# Substitutions in a minibinder against a MarR family regulator

Target, a MarR family transcriptional regulator from Bacillota: MDIYKELFLMQQTYATLFSLANKIQIKGDIYFQSLTSRQYMTMLAIAHLQQDETTLNNIGRKLGTTKQSVKQIISILEHKEFVRIAPSPRDKRAVNVIITETGMQALLESSEKGIYFLADLFAEFTSDELEFMWNLLKKLYRFDGEEQDGFESDGTQEPAENADELQTRVMEEFERRRNQSKLGGPNHETKK

Starting minibinder, 64 residues: MSSSLRLSWLFIIIDRVLNRYGKKIKELKAALDSDDDDSEEVEEQIEYYERMLKVAQKYAKRHS

Modelled complex:
């Protein structure tokens, strides 16, 4: 292995991750209506945490960013009335961020649009390529020794009874976009 | 160990609200019946979770 080639690949990966994150956020903002990409991910992090654990520190840890960055986004969300702040019962020097009714509506709407965004964003990727990329990203995410694989999500063992029809509709549109984004010709739909 | 379901963030949120918040309402109502001086605060929490439950239910059925 040529050590100069390794350093080149490291530099390209580092620089590309930096610029790619910005490009994806800007593109995602076009798909969302009431939230920017950063606001959406912040709301998503709050929704993934336990209700009494939605402190700025915990949100920041979930997002891989600083408490100060989170505080700025929370201020914007509070002004939009998508969240409110209450004293934390677990630490009186901390606050919990609580999603409002209008915030939950915005989060659900943006989450649906996010599914369609992902179909378009990853249109040129196979399932194997997605899995391989995810495994490499998890490996890199642990560079500082913390046991975290990125933005973790909980699965559930019982789907909600009232979601079947919504799930069918949303997944049909997702599949339509994924197939059409492969540039539509039958020649581009060759199965492997 | 991992959950057997691989849900998108939309459905993870809906499932969490419908299941976890429903369970939390049940727990809070039980605590309310057990002689608690903070009953007003508990009732406010119940109302919050009930409102969130309604939002998720309505969204799941919207335009279905």
């Amino acid at each position: 292995m040529d050590i100069y080639k390794e350093l080149f690949l490291m530099q390209q990966t580092y620089a590309t991750l930096f610029s790619l994150a910005n490009k994806i956020q800007i593109k995602g903002d076009i798909y969302f209506q009431s939230l920017t990409s950063r606001q959406y991910m912040t709301m998503l992090a709050i929704a993934h945490l336990q209700q009494d654990e939605t402190t700025l520190n915990n949100i920041g840890r979930k997002l891989g960013t600083t408490k100060q960055s989170v505080k700025q986004i929370i201020s914007i969300l509070e002004h939009k009335e998508f969240v409110r702040i209450a004293p934390s019962p677990r630490d009186k020097r901390a606050v919990n961020v609580i999603i409002t009714e209008t915030g939950m509506q915005a989060l659900l709407e943006s989450s649906e649009k996010g599914i369609y965004f992902l179909a378009d964003l990853f249109a040129e990727f196979t399932s194997d390529e997605l899995e391989f990329m995810w495994n490499l990203l998890k490996k890199l995410y642990r560079f500082d020794g913390e046991e975290q694989d990125g933005f973790e999500s909980d699965g559930t063992q019982e789907p909600a009874e009232n979601a079947d029809e919504l799930q069918t509709r949303v997944m049909e549109e997702f599949e339509r976009r994924r197939n059409q984004s492969k540039l539509g010709g039958p020649n581009h739909e060759t199965k492997k | 160990m991992s959950s057997s379901l691989r849900l998108s963030w939309l459905f993870i949120i809906i499932d969490r609200v419908l299941n976890r918040y429903g369970k939390k309402i049940k727990e809070l109502k039980a605590a309310l019946d057990s002689d608690d001086d903070d009953s007003e605060e508990v009732e406010e929490q119940i109302e919050y979770y009930e409102r969130m439950l309604k939002v998720a239910q309505k969204y799941a059925k919207r335009h279905s």

The binder presents two helices to the target. Helix 1 lies against the target's helical surface around Leu44, Leu108 and Leu166, while helix 2 runs from the strand at target Ile98 along the helix bearing Glu101 and Met104. The binder's N-terminal loop sits near a long target loop that includes Gln157.

Every structure and effect described here comes from computation rather than measurement. Each design is made from, and compared with, the best sequence up to that point, called the parent sequence.

## Contacts along the two helices

For design 1, the L10N/Y48R variant, predicted affinity declines sharply. In the parent sequence, binder Leu10 nestles among target Leu108, Ser111, Glu112 and Ile115, while binder Tyr48 rests on target Ile98 and hydrogen-bonds to the Ile99 backbone. The variant cannot be placed reliably on the target. Polar side chains probably suit these nonpolar contacts poorly, although the two effects cannot be separated.

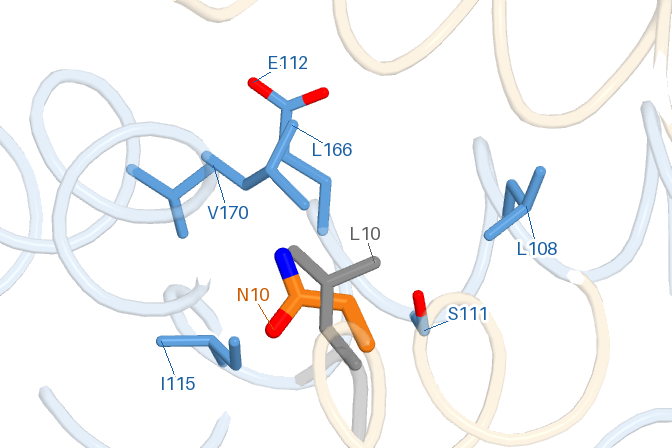
L10N near target Leu108, Ser111, Glu112 and Ile115, with the old side chain gray, the new one orange and target residues blue. Dashes in these pictures mark polar contacts in a single prediction; the discussion ignores those that don't recur across predictions.

In design 2, predicted binding under R16K/Y21I is impaired. Binder Arg16 hydrogen-bonds to the backbone of target Ala47 and His48, whereas Lys16 only leans against His48. Binder Ile21 loses the tyrosine's marginal contact with target Gln51. The binder also repositions, drawing its Trp9 away from target Tyr40 and Met41.

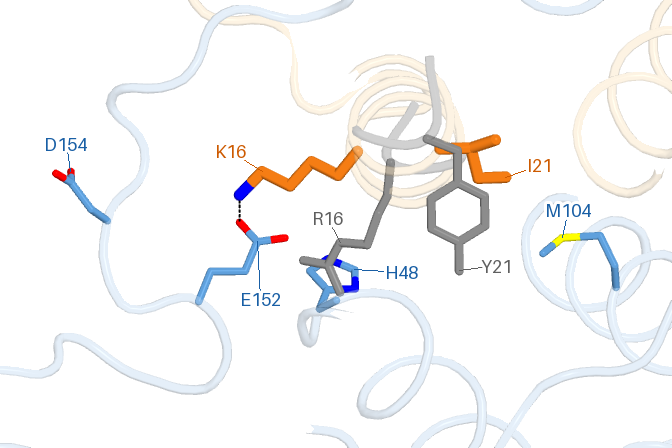
R16K and Y21I with target His48, Met104, Glu152 and Asp154, the old binder superimposed on the new pose.

In design 3, the Y49E/R51E variant's computed affinity falls far below that of the parent sequence. Binder Tyr49 originally touches target Gln51, and binder Arg51 forms a salt bridge with target Glu101. No dependable binding arrangement emerges for the variant. Placing acid beside Glu101 plausibly causes repulsion, but Y49E may also contribute.

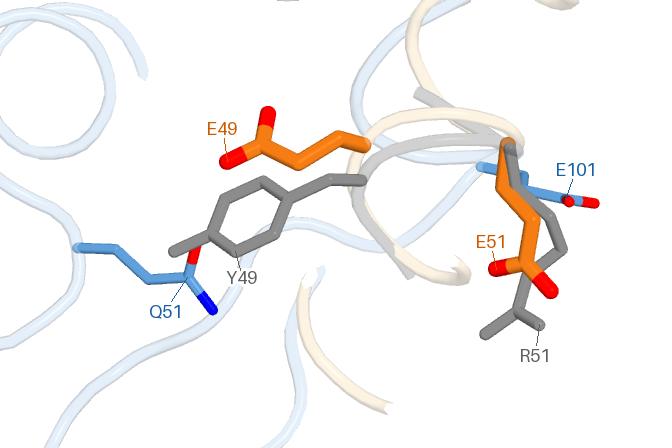
R51E and Y49E with target Gln51 and Glu101.

For design 4, the Y48F variant, predicted affinity holds steady. Binder Phe48 keeps the ring contact with target Ile98 but lacks the hydroxyl that bonds to the Ile99 backbone. That bond therefore appears dispensable. The substitution is not carried forward.

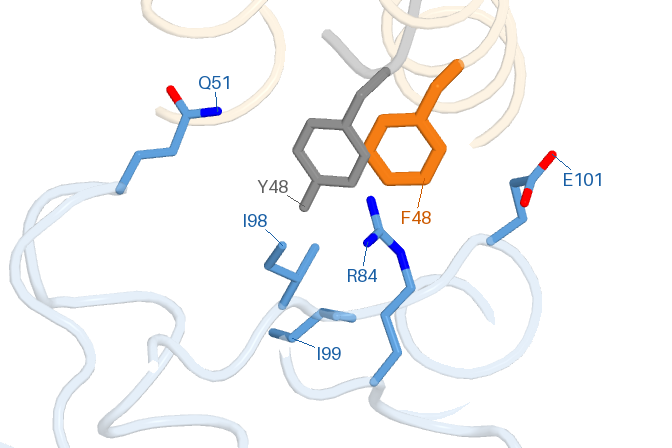
Y48F with target Ile98, Ile99 and neighbouring residues.

In design 5, modelled binding under L10H/L18A is impaired. Binder His10 holds none of the leucine's contacts, and Ala18 gives up a faint contact with target Ala160. The binder settles differently, gaining polar bonds through its Arg16 and Arg20 but separating Phe11 from target Leu166 and Ile13 from target Leu108. As in design 1, a more polar residue at position 10 is the likelier cause, though it is not tested alone.

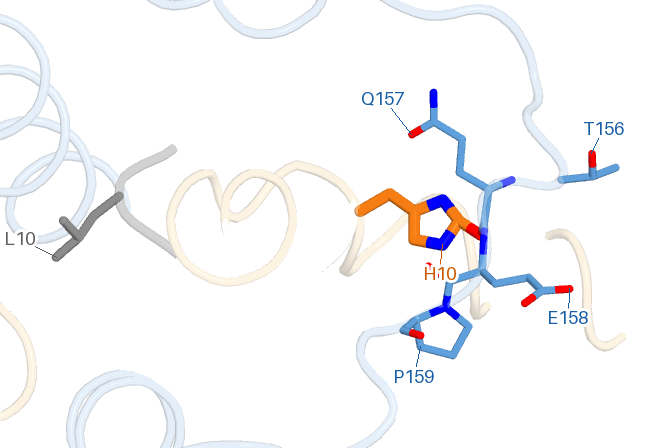
L10H with target Thr156 to Pro159, the old binder superimposed on the new pose.

In design 6, the L5V/R20P variant's computed affinity declines relative to the parent sequence. Binder Val5 no longer reaches target Gln157, and Pro20 loses the arginine's glancing contact with target Gln50. The binder moves, and its Ser8 and Trp9 both lose contacts. Proline lacks a backbone amide hydrogen and may distort helix 1, which could matter more than either local loss.

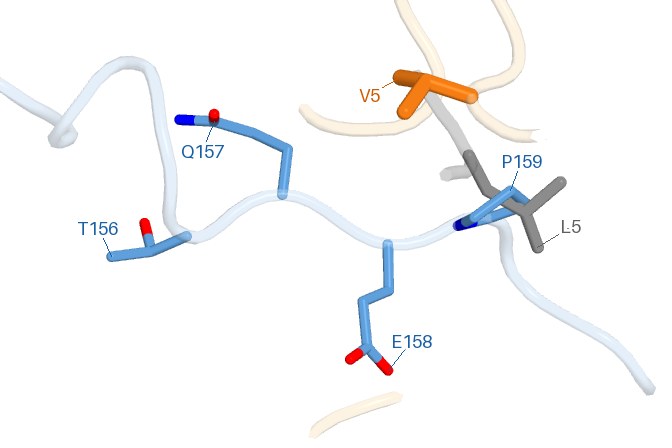
L5V beside target Thr156, Gln157, Glu158 and Pro159.

## The rim near target Leu49 and the adjoining helical surface

For design 7, the R16K variant, predicted affinity improves. Binder Lys16 keeps the hydrogen bond to the backbone of target Ala47 and exchanges the arginine's His48 contacts for a bond to the Leu49 backbone. Its compact amino group may fit these carbonyls better than a broad guanidinium. The result also implicates Y21I in the decline of design 2, at least alongside Lys16. R16K enters the parent sequence.

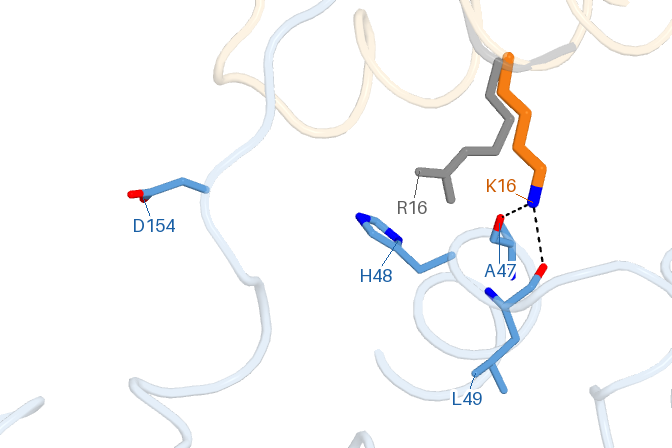
R16K with target Ala47, His48, Leu49 and Asp154.

In design 8, predicted binding under L5M/F11Y is severely impaired. Binder Phe11 lies against target Leu166, Gln167 and Val170. Tyr11 keeps Gln167 but otherwise turns to Pro159 and Ala163, hydrogen-bonding to the Ala160 backbone. Binder Met5 finds no lasting partner, where leucine only grazed target Gln167. The added hydroxyl may pull the ring off its hydrophobic seat, although L5M cannot be excluded.

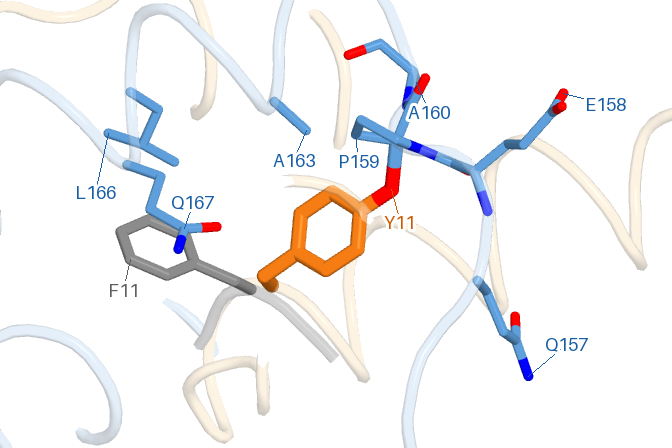
F11Y with target Pro159, Ala160, Ala163, Leu166, Gln167 and nearby residues.

In design 9, the V55A variant's computed affinity drops far below that of the parent sequence. Binder Val55 fits against target Glu101, Met104 and Gln105. Alanine retains only the Met104 packing and a backbone hydrogen bond to Gln105, and the salt bridge from binder Arg62 to target Glu109 disappears. This single substitution suggests that helix 2 needs the valine's bulk to sit snugly.

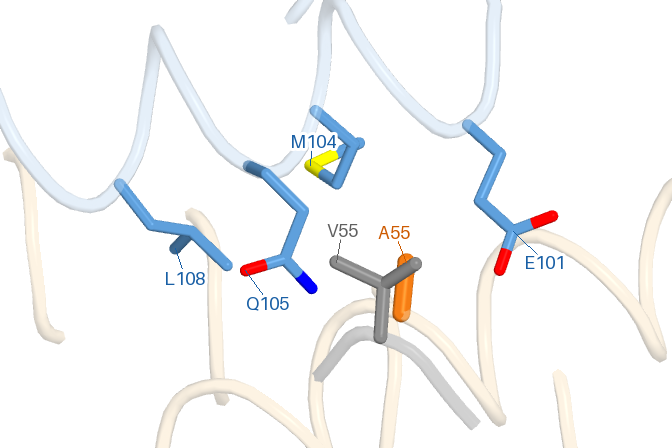
V55A with target Glu101, Met104, Gln105 and Leu108.

For design 10, the Y21Q/Y49R variant, predicted affinity declines steeply. In the parent sequence, both binder tyrosines meet target Gln51, Tyr21 by a hydrogen bond and Tyr49 by packing. Arg49 now supplies a hydrogen bond, Gln21 scarcely reaches, and binder Lys16 loses its bond to target Leu49. The rings may help organize this rim, but the contacts alone do not explain so large a loss.

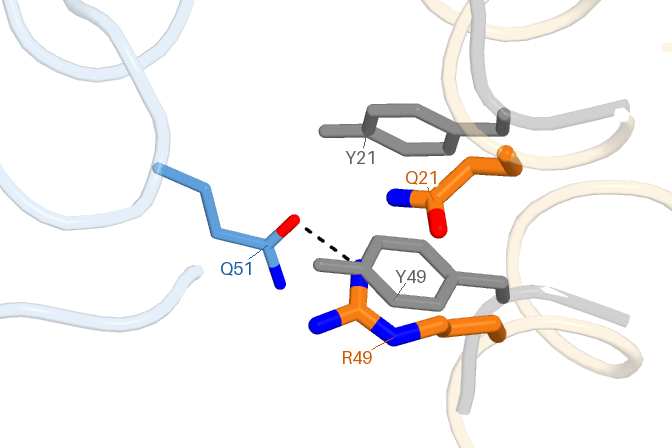
Y49R and Y21Q around target Gln51.

## The helix 1 face against target Leu44 and His48

In design 11, modelled binding under W9F/R62D is impaired. Binder Trp9 touches target Tyr40, Met41, Leu44, His48 and Phe151 and hydrogen-bonds to Glu152. The smaller Phe9 reaches only Leu44, Phe151 and Glu152, without that bond. Binder Asp62 forfeits the salt bridge to target Glu109 and brings negative charge toward an acidic surface. Either change could be responsible.

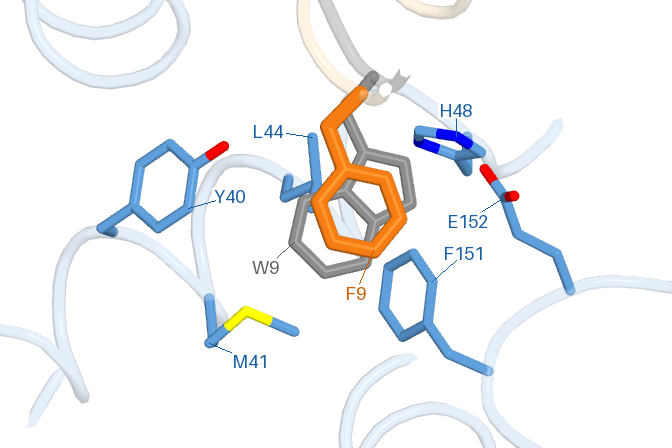
W9F with target Tyr40, Met41, Leu44, His48, Phe151 and Glu152.

In design 12, the W9F/D15A variant's computed affinity improves over the parent sequence. Here binder Phe9 sits against target Leu44, His48, Phe151 and Ser153. Ala15 keeps the aspartate's contact with target Ala160 while removing a charge beside an acid-rich loop, and binder Arg6 gains a backbone hydrogen bond with target Gly155. The contrast with design 11 suggests that R62D is costly, D15A helpful, or both, leaving the effect of W9F itself unresolved. W9F and D15A are carried forward.

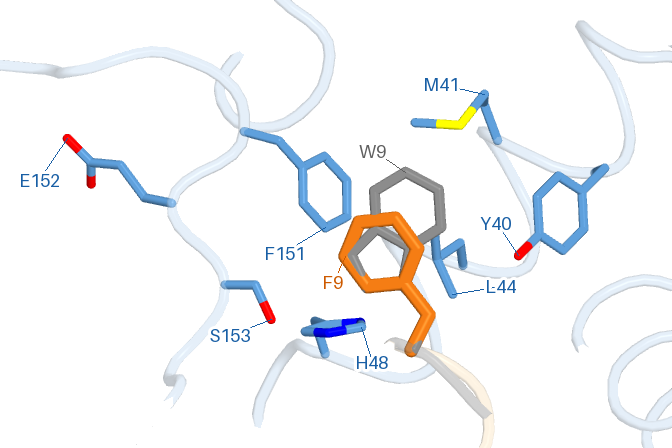
W9F with target Leu44, His48, Phe151, Ser153 and surrounding residues.

For design 13, the K16Y/R62E variant, predicted affinity declines sharply. Binder Tyr16 stacks against target His48 and bonds to its backbone, replacing the lysine's bonds to Ala47 and Leu49. Binder Glu62 loses the arginine's faint contact with target Arg169. The binder is displaced, and its Phe9 leaves target Leu44. The ring may be too bulky for the rim, though this design again places an acid at position 62.

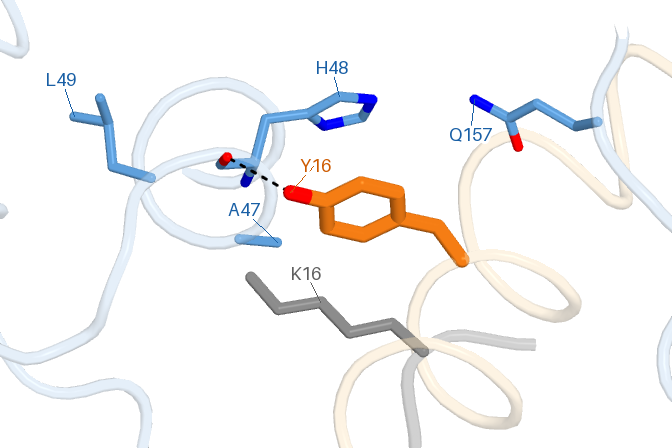
K16Y with target Ala47, His48, Leu49 and Gln157.

In design 14, predicted binding under I13A is impaired. Binder Ile13 spans target Leu44, Met104, Leu107 and Leu108. Alanine keeps only Leu44 and adds a backbone hydrogen bond to His48. Helix 1 moves, making new contacts through residues 14 and 17 while its Phe9 parts from target Leu44 and Phe151. Isoleucine appears to fill a hydrophobic hollow that holds the helix in register.

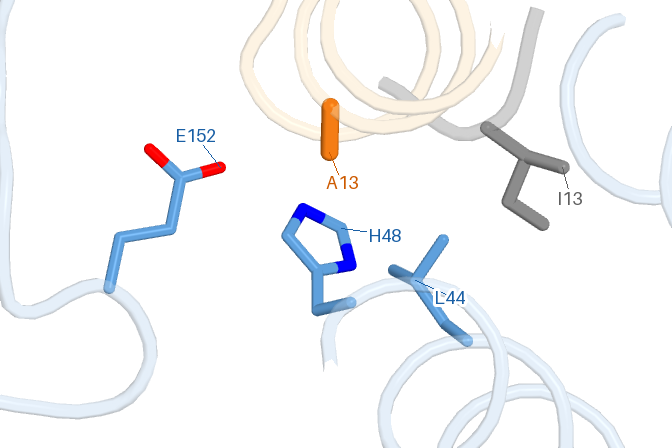
I13A with target Leu44, His48 and Glu152, the old binder superimposed on the new pose.

## The target segment from Gly155 to Asp164

In design 15, the L18Y/A60G variant's computed affinity declines relative to the parent sequence. Binder Tyr18 adds target Asn162 to the leucine's Ala160 contact. Binder Gly60 trades packing against target Ala163 for a backbone hydrogen bond to Arg169. The bonds from binder Arg6 to target Gly155 and from binder Lys16 to target Leu49 are lost. Glycine may loosen helix 2, but the larger ring could also disturb the fit.

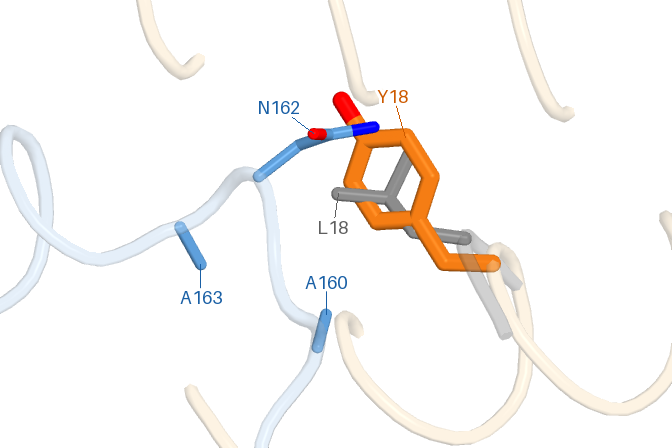
L18Y with target Ala160, Asn162 and Ala163.

For design 16, the R6H/I14L variant, predicted affinity improves. Binder His6 lies against target Gly155 and Thr156, replacing the backbone bond made by Arg6. Binder Leu14 keeps target Leu108 but releases Leu166. Elsewhere, binder Ser4 meets target Gln157, Leu5 pairs backbone to backbone with that same glutamine, and Asn19 reaches target Glu161. Closer engagement of this loop may explain the gain, which cannot be assigned to either substitution. Both enter the parent sequence.

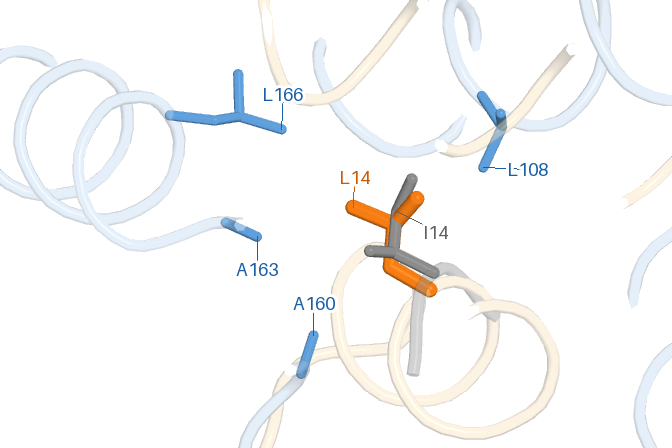
I14L with target Leu108, Ala160, Ala163 and Leu166.

In design 17, modelled binding under S2R/S4K is preserved. Binder Ser2 only brushes target Glu158, whereas Arg2 contacts Pro159, hydrogen-bonds to the Ala160 backbone and forms a salt bridge with Asp164. Binder Lys4 adds target Glu158 to the serine's Thr156 and Gln157 contacts. Exposure to water and the cost of ordering a flexible terminus may offset these additions. Neither substitution is retained.

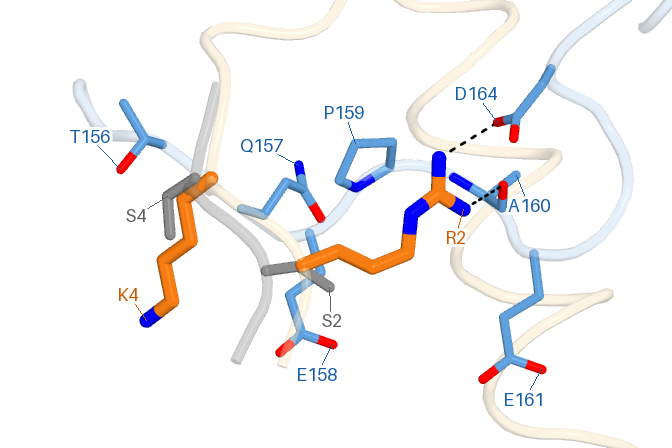
S4K and S2R with target Thr156 to Glu161 and Asp164.

## What the target asks of a binder

The best sequence overall is design 16, which carries R6H, W9F, I14L, D15A and R16K: MSSSLHLSFLFIILAKVLNRYGKKIKELKAALDSDDDDSEEVEEQIEYYERMLKVAQKYAKRHS

Its interface is modelled with confidence, and its predicted binding is far better than that of the starting design.

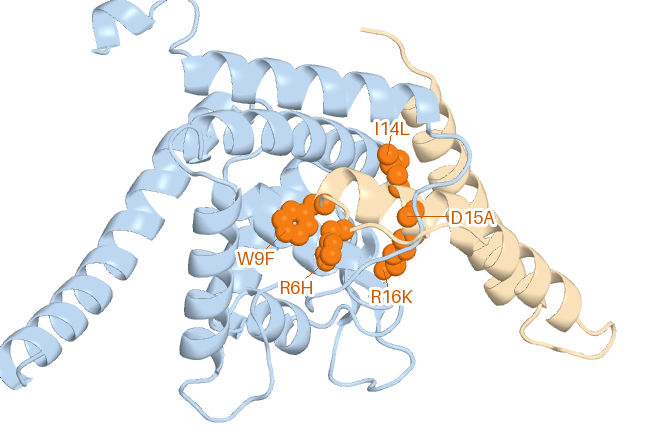
The final complex, with the target pale blue, the binder pale orange and side chains that differ from the start as orange spheres.

The predictions favor a hydrophobic core with side chains large enough to fill it. Single substitutions support binder Ile13 against target Leu44, Met104, Leu107 and Leu108, and binder Val55 against target Glu101, Met104 and Gln105; alanine is unfavorable at both. Paired substitutions suggest keeping binder Leu10 by target Leu108 and Ile115, and binder Phe11 by target Leu166 and Val170, free of added polar groups. Aromatic rings suit binder position 9, by target Leu44 and Phe151, and position 48, where tyrosine and phenylalanine serve about equally against target Ile98.

At the edges, the predictions favor binder Lys16 for the backbone of target Ala47 and Leu49. With less certainty, they favor binder tyrosines 21 and 49 near target Gln51, and binder arginines 51 and 62 opposite target Glu101 and Glu109. Binder His6, Leu14 and Ala15 accompany predicted gains but are never tested alone. Acids at binder positions 49, 51 or 62, and proline or glycine within the helices, occur only in designs that fare worse and are best avoided. Extra positive charge at the binder's N-terminus adds contacts without a predicted benefit.